Scientist: What is the target, and where is its site?

Colleague: It is a cyclopropane-fatty-acyl-phospholipid synthase from Alphaproteobacteria, possibly a single domain. The site spans several strands and neighboring loops and helices. All structures and binding outcomes here are computed, not measured.

Scientist: The target sequence is: MLSAARERGIELLDPAIERIASGQLNRFNTIVAFDVFEHFSISEILNRLEAAAKMLKPGGHLLLRFPNGQSPFGLQAQHGDPTHKSALSRSIFEQLIQGMPFTIVRYRAAHAICGGGIAKNIVRGLRARIRDAISRALNAIYATDIPWDPVVVLVLRRDE

Our 77-residue minibinder starts as: ERPPPMTVDADGNLVVEDPAALGMTAEDVEALKAFFKERRERVLAQPGARVVAEYELPPDPAGRPRRFALYFEGRPQ

Each design alters the template, our best binder so far. What about tyrosine in place of Arg50, valine in place of Ala69 and glutamate in place of Arg75?

Colleague: Arg50 lies near target Arg48, Ala69 touches target Phe28 and Ile31, and Arg75 pairs with target Asp81. The combination is predicted to weaken binding. No reliable pose emerges to explain why.

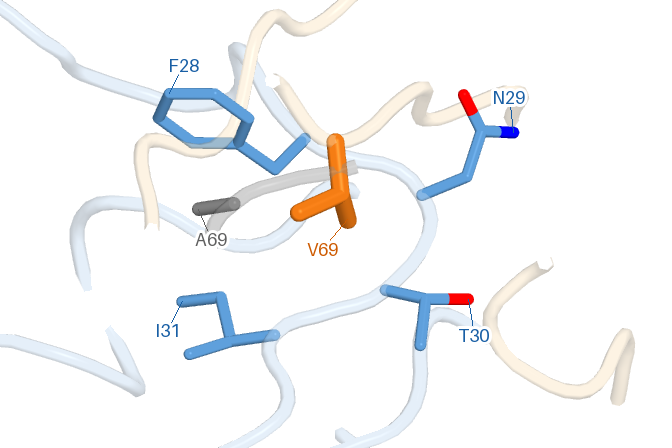
Valine in place of Ala69, overlaid on the template pose near target Phe28 and Ile31, with the old side chain gray, the new orange and target residues blue. In every panel, a dashed line is a polar contact in that particular model; the description keeps to bonds found in a majority of the models.

Scientist: And glutamine in place of Arg39?

Colleague: This helix residue grazes target Gly9 and Ile10. The substitution is predicted to boost binding and joins the template. Glutamine only brushes target Leu2, but binder Glu27 gains a salt bridge to target Arg8, suggesting an indirect benefit.

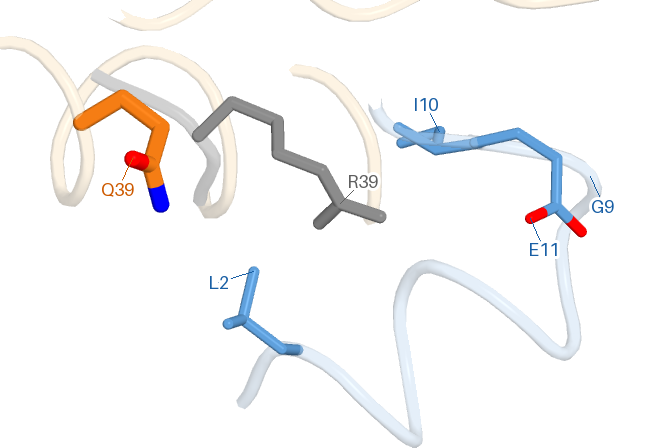
Glutamine in place of Arg39, near target Leu2, Gly9 and Ile10.

Scientist: Threonine in place of Arg75?

Colleague: That loop arginine now rests against target His39 and Thr83. Threonine is expected to reduce affinity. It reaches only Thr83, probably because it is shorter.

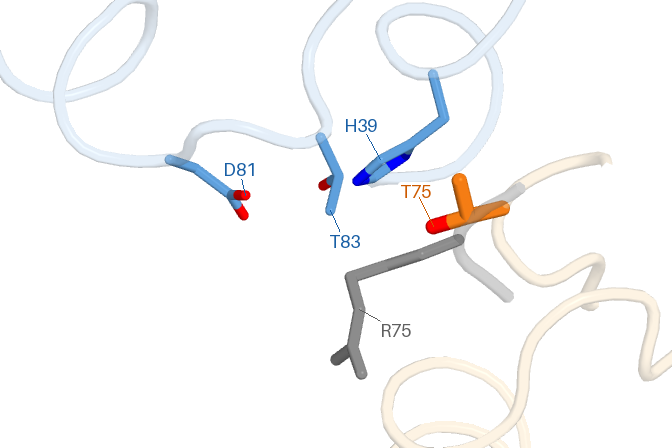
Threonine in place of Arg75, near target His39 and Thr83.

Scientist: How about tyrosine in place of Val52, valine in place of Glu54 and phenylalanine in place of Leu70?

Colleague: All occupy strands. Val52 touches target Leu13, Pro15 and Ile17; Glu54 meets target Glu11, Leu13, Arg27 and Phe28; Leu70 covers target Val32. This design is predicted to strengthen binding greatly and becomes the template. In a shifted pose, Tyr52 also reaches target Ala33, Val54 keeps the packing without the salt bridge to target Arg27, and Phe70 stays on Val32. Together they may suit this largely nonpolar surface better.

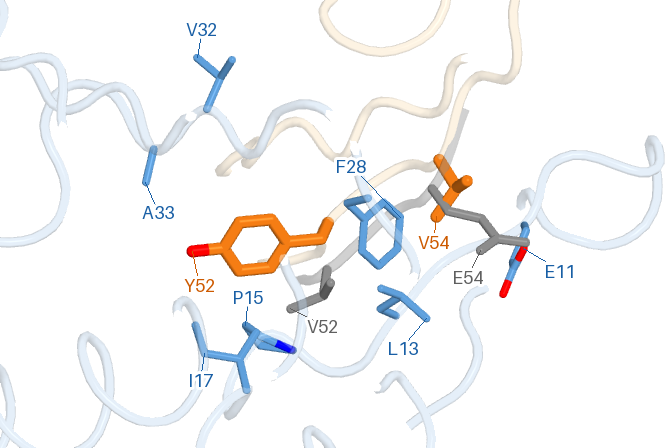
Tyrosine in place of Val52 and valine in place of Glu54, near target Leu13, Phe28 and Ala33.

Scientist: Asparagine in place of Leu22, phenylalanine in place of Glu38, valine in place of Arg66 and tryptophan in place of Phe70?

Colleague: Leu22 and Arg66 skim target Thr30 and Asn29 respectively, Glu38 pairs with target Arg8, and Phe70 covers target Val32. The set is predicted to be severely damaging. Its pose is uncertain, though a lost salt bridge or tryptophan's bulk could contribute.

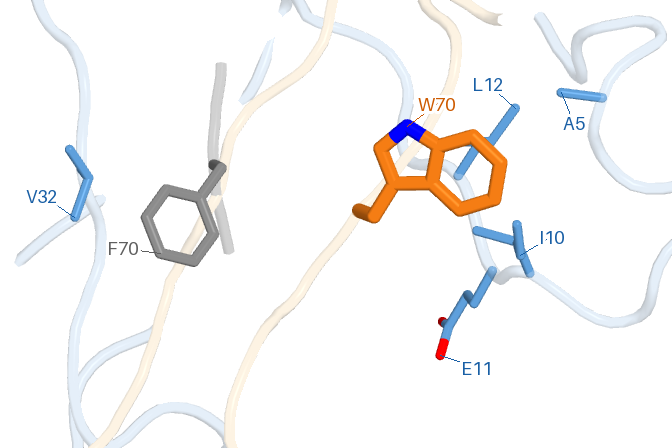
Tryptophan in place of Phe70, overlaid on the template pose near target Val32.

Scientist: Tyrosine in place of Arg2, isoleucine in place of Pro4, isoleucine in place of Val15 and asparagine in place of Pro65?

Colleague: Arg2 touches target Arg106, Pro4 target Arg108 through Ala110 and Val153, and Val15 target Ala112; Pro65 hardly engages. These are predicted to diminish binding. Tyr2 gains target His61, but Ile4 leaves the Arg108 stretch and Ile15 loses steady contact, perhaps outweighing that gain.

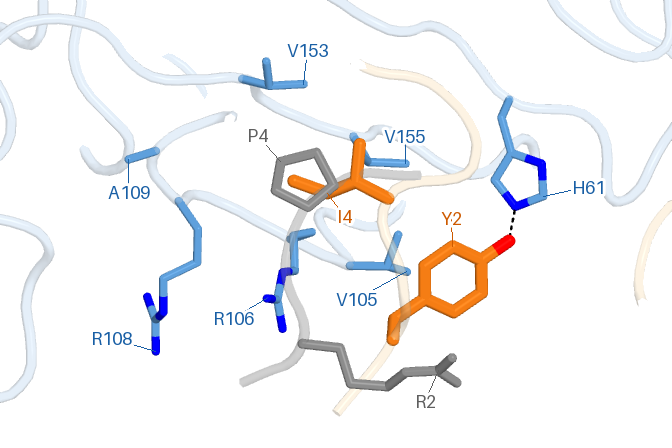
Isoleucine in place of Pro4 and tyrosine in place of Arg2, near target His61 and Arg106.

Scientist: Glutamine in place of Arg66?

Colleague: This loop residue skims target Asn29. The substitution is predicted to be deleterious. Its own contact is unchanged and explains nothing, though binder Pro4 and Thr7 lose packing against target Ala110.

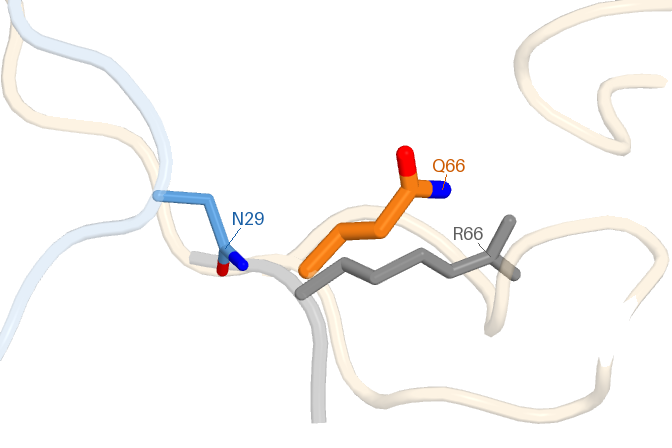
Glutamine in place of Arg66, beside target Asn29.

Scientist: Tyrosine in place of each of Ala53, Arg66 and Phe70, with asparagine in place of Ala69?

Colleague: Ala53 and Arg66 make glancing contacts, while Ala69 and Phe70 meet target Phe28 and Val32. The design is expected to reduce affinity sharply. It has no dependable pose; polar asparagine may be a poor neighbor for Phe28.

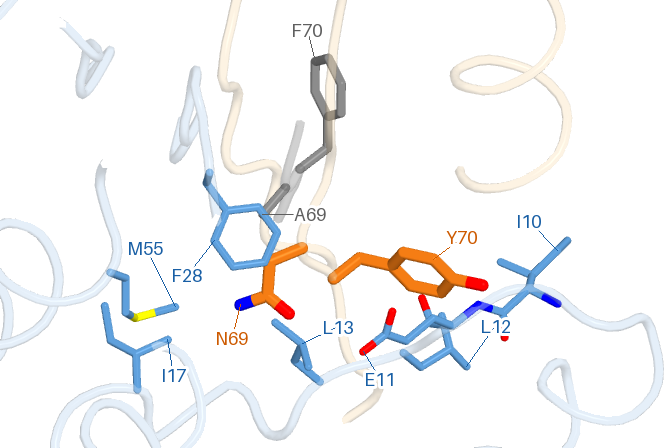
Asparagine in place of Ala69 and tyrosine in place of Phe70, overlaid on the template pose near target Leu13 and Phe28.

Scientist: Phenylalanine in place of Glu17, aspartate in place of Arg42, methionine in place of Val54 and leucine in place of Phe68?

Colleague: Glu17 hydrogen-bonds to target Ala112's backbone; the others touch target Ala5, Leu13 and Thr30 respectively. This is predicted to weaken binding greatly. The pose shifts, Phe17 cannot make that hydrogen bond and Asp42 disengages, any of which may matter. Met54 and Leu68 keep the same partners.

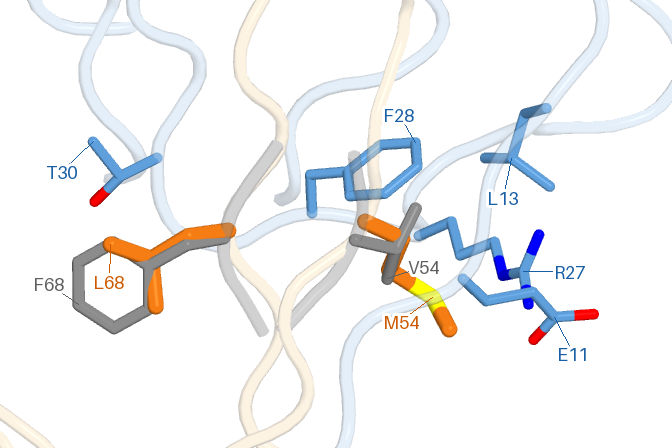
Methionine in place of Val54 and leucine in place of Phe68, near target Phe28 and Thr30.

Scientist: Tryptophan in place of Val15, glutamine in place of Arg42, glutamate in place of Arg67 and leucine in place of Ala69?

Colleague: Val15 and Arg42 touch target Ala112 and Ala5, while Arg67 and Ala69 pair backbones with target Asn29, Thr30 and Val32. The result is predicted to be highly deleterious. Glu67 gains a salt bridge to target Lys57 but loses the Thr30 pairing. Bulkier Leu69 reaches target Met55 and may help push the binder into its shifted pose.

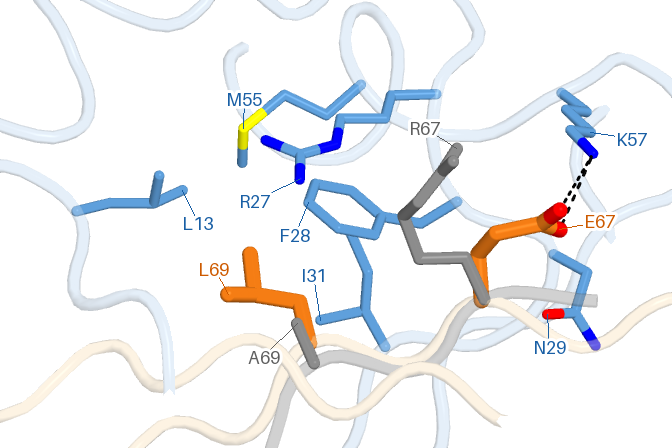
Glutamate in place of Arg67 and leucine in place of Ala69, near target Phe28, Met55 and Lys57.

Scientist: Tryptophan in place of Glu1, alanine in place of Pro61 and lysine in place of Arg66?

Colleague: Glu1 lies against target Arg106 and Arg108; the others make little or no contact. They are predicted to be neutral, so the template stays. Trp1 moves to target His111, Ile113 and Asp132, apparently an even trade.

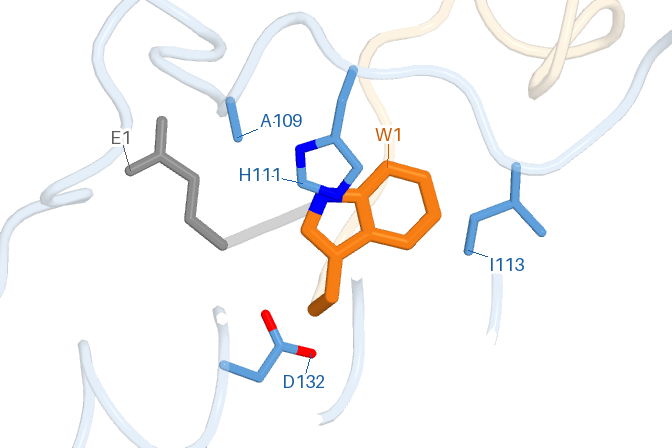
Tryptophan in place of Glu1, superimposed near target His111, Ile113 and Asp132.

Scientist: Lysine in place of both Glu17 and Arg67, and leucine in place of Phe68?

Colleague: Glu17 and Arg67 hydrogen-bond to the target backbone at Ala112 and Arg27, and Phe68 touches target Thr30. The design is predicted to diminish binding substantially. Leu68 stays on Thr30, but those bonds and position 67's pairing with Thr30 disappear, suggesting weaker anchoring.

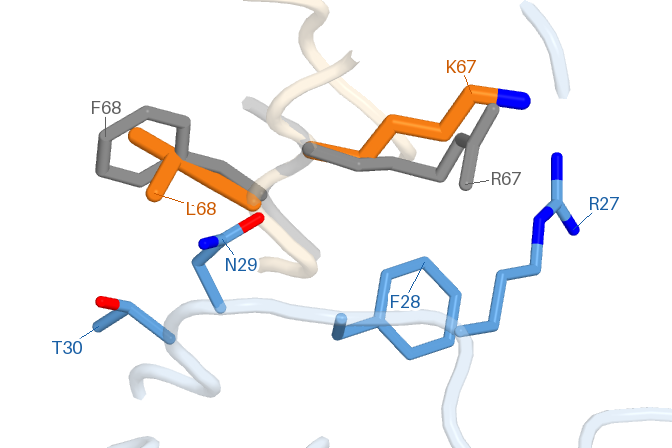
Lysine in place of Arg67 and leucine in place of Phe68, near target Arg27 and Thr30.

Scientist: Just tryptophan in place of Glu1?

Colleague: Glu1 again starts against target Arg106 and Arg108. The substitution is predicted to be tolerated, without gain, and is not kept. Trp1 rests on target His111, seemingly just exchanging partners.

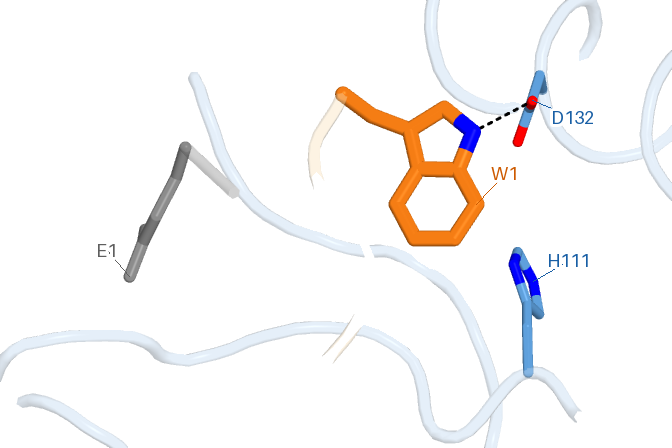
Tryptophan in place of Glu1, superimposed near target His111 and Asp132.

Scientist: Tyrosine in place of Arg2 and Phe70, and isoleucine in place of Arg42 and Tyr71?

Colleague: In that order, they touch target Arg106, Val32, Ala5, and Ala33 with Val36. This is predicted to be very damaging. With no trustworthy pose, lost aromatic packing at position 71 is only a guess.

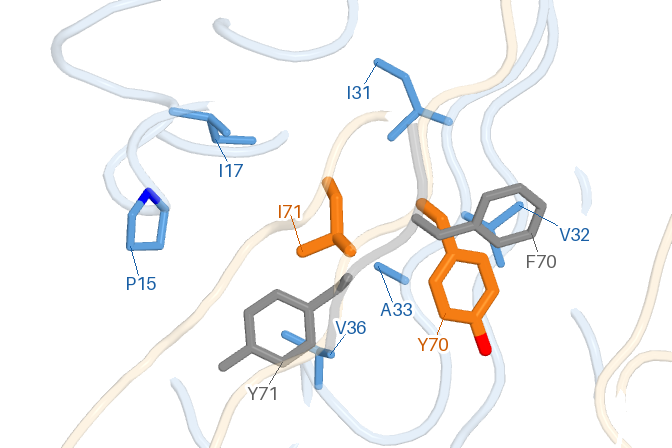
Isoleucine in place of Tyr71 and tyrosine in place of Phe70, near target Val32, Ala33 and Val36.

Scientist: Phenylalanine in place of Arg2, valine in place of Pro4, serine in place of Phe35 and tryptophan in place of Phe70?

Colleague: Their target partners include Arg106, Ala110, Ile10 and Val32 respectively. The set is expected to reduce affinity greatly. Ser35 and Trp70 retain contact, but the pose shifts and Phe2 and Val4 largely disengage, suggesting a loosened tail.

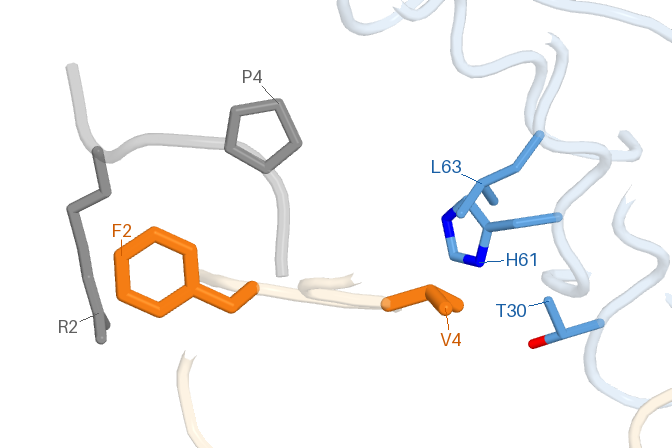
Valine in place of Pro4 and phenylalanine in place of Arg2, superimposed near target His61 and Leu63.

Scientist: Histidine in place of Arg42, valine in place of Tyr52 and isoleucine in place of Ala53?

Colleague: Arg42 touches target Ala5, Tyr52 spans target Leu13, Pro15, Ile17 and Ala33, and Ala53 grazes target Leu12. This is predicted to weaken binding. Ile53 settles against Leu12, but smaller Val52 misses Ile17 and Ala33, a plausible cost.

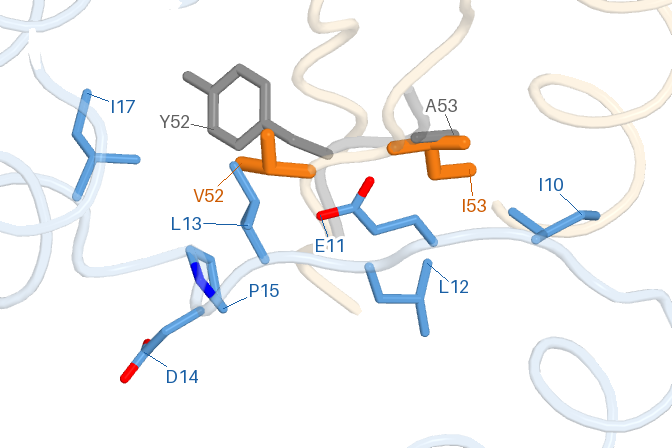
Valine in place of Tyr52 and isoleucine in place of Ala53, near target Leu12, Pro15 and Ile17.

Scientist: Tryptophan in place of Glu1, leucine in place of Pro5, tyrosine in place of Phe36 and lysine in place of Arg66?

Colleague: Glu1 meets target Arg106 and Arg108, Pro5 brushes target Leu63 and Val155, and the others scarcely engage. The combination is predicted to be advantageous and becomes the template. Trp1 hydrogen-bonds to target His111, while Leu5 nestles against target Leu63, Arg106 and Val155. Since Trp1 and Lys66 also appear in a neutral design, leucine's nonpolar packing may explain it, though no design isolates it.

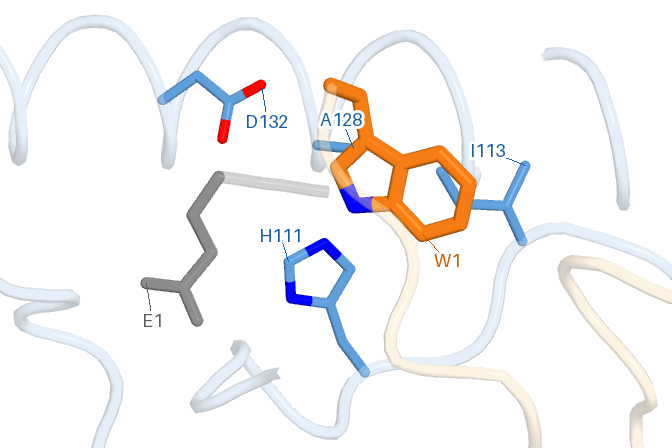
Tryptophan in place of Glu1, superimposed near target His111 and Ile113.

Scientist: Lysine in place of Asp9, aspartate in place of Glu17, asparagine in place of Pro65 and serine in place of Phe70?

Colleague: Asp9 pairs with target Arg124, Glu17 bonds to the target backbone at Ile113 and Cys114, Pro65 skims target Asn29, and Phe70 covers target Val32. These are predicted to diminish binding severely. The pose is unresolved; charge reversal, shorter reach and lost packing could all contribute.

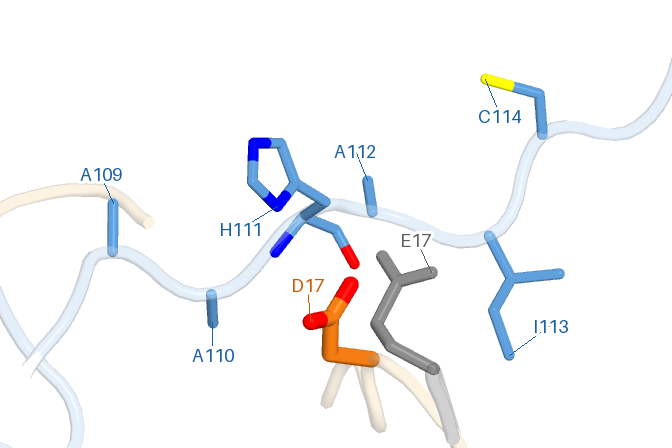
Aspartate in place of Glu17, near target Ala112, Ile113 and Cys114.

Scientist: Which design is best overall?

Colleague: The one carrying Trp1, Leu5, Tyr36, Gln39, Tyr52, Val54, Lys66 and Phe70. Together these are expected to enhance affinity greatly over the start, with a confidently modelled interface.

Its sequence is: WRPPLMTVDADGNLVVEDPAALGMTAEDVEALKAFYKEQRERVLAQPGARVYAVYELPPDPAGRPKRFAFYFEGRPQ

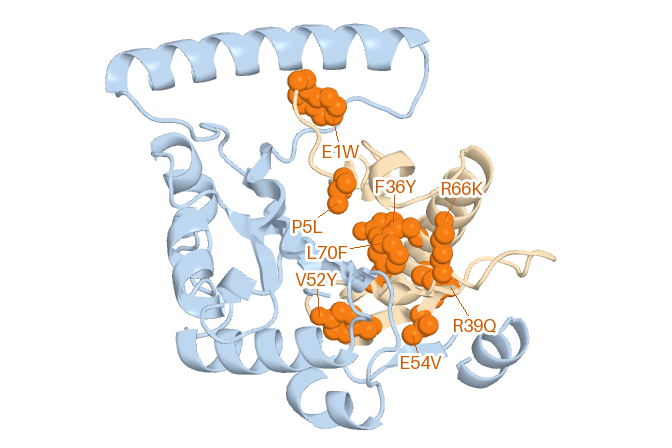
The final complex, with the target pale blue, the binder pale orange and substituted side chains as orange spheres.

Scientist: What does this target want from a binder?

Colleague: The predictions favor binder strands that pair with the target backbone at Glu11, Leu13, Asn29, Thr30 and Val32, carrying aromatic Tyr52, Phe68, Phe70 and Tyr71, compact Val54 and Ala69, and hydrogen-bonding Arg67. Elsewhere in the binder they favor nonpolar Pro4 and Leu5, uncharged Gln39, and acidic Asp9 and Glu17 facing target Arg124 and the Ile113 loop. They argue against shrinking binder Tyr52 or Arg75, enlarging Ala69, or replacing Glu17, Arg67 or Phe70, though most of that evidence comes from combined substitutions.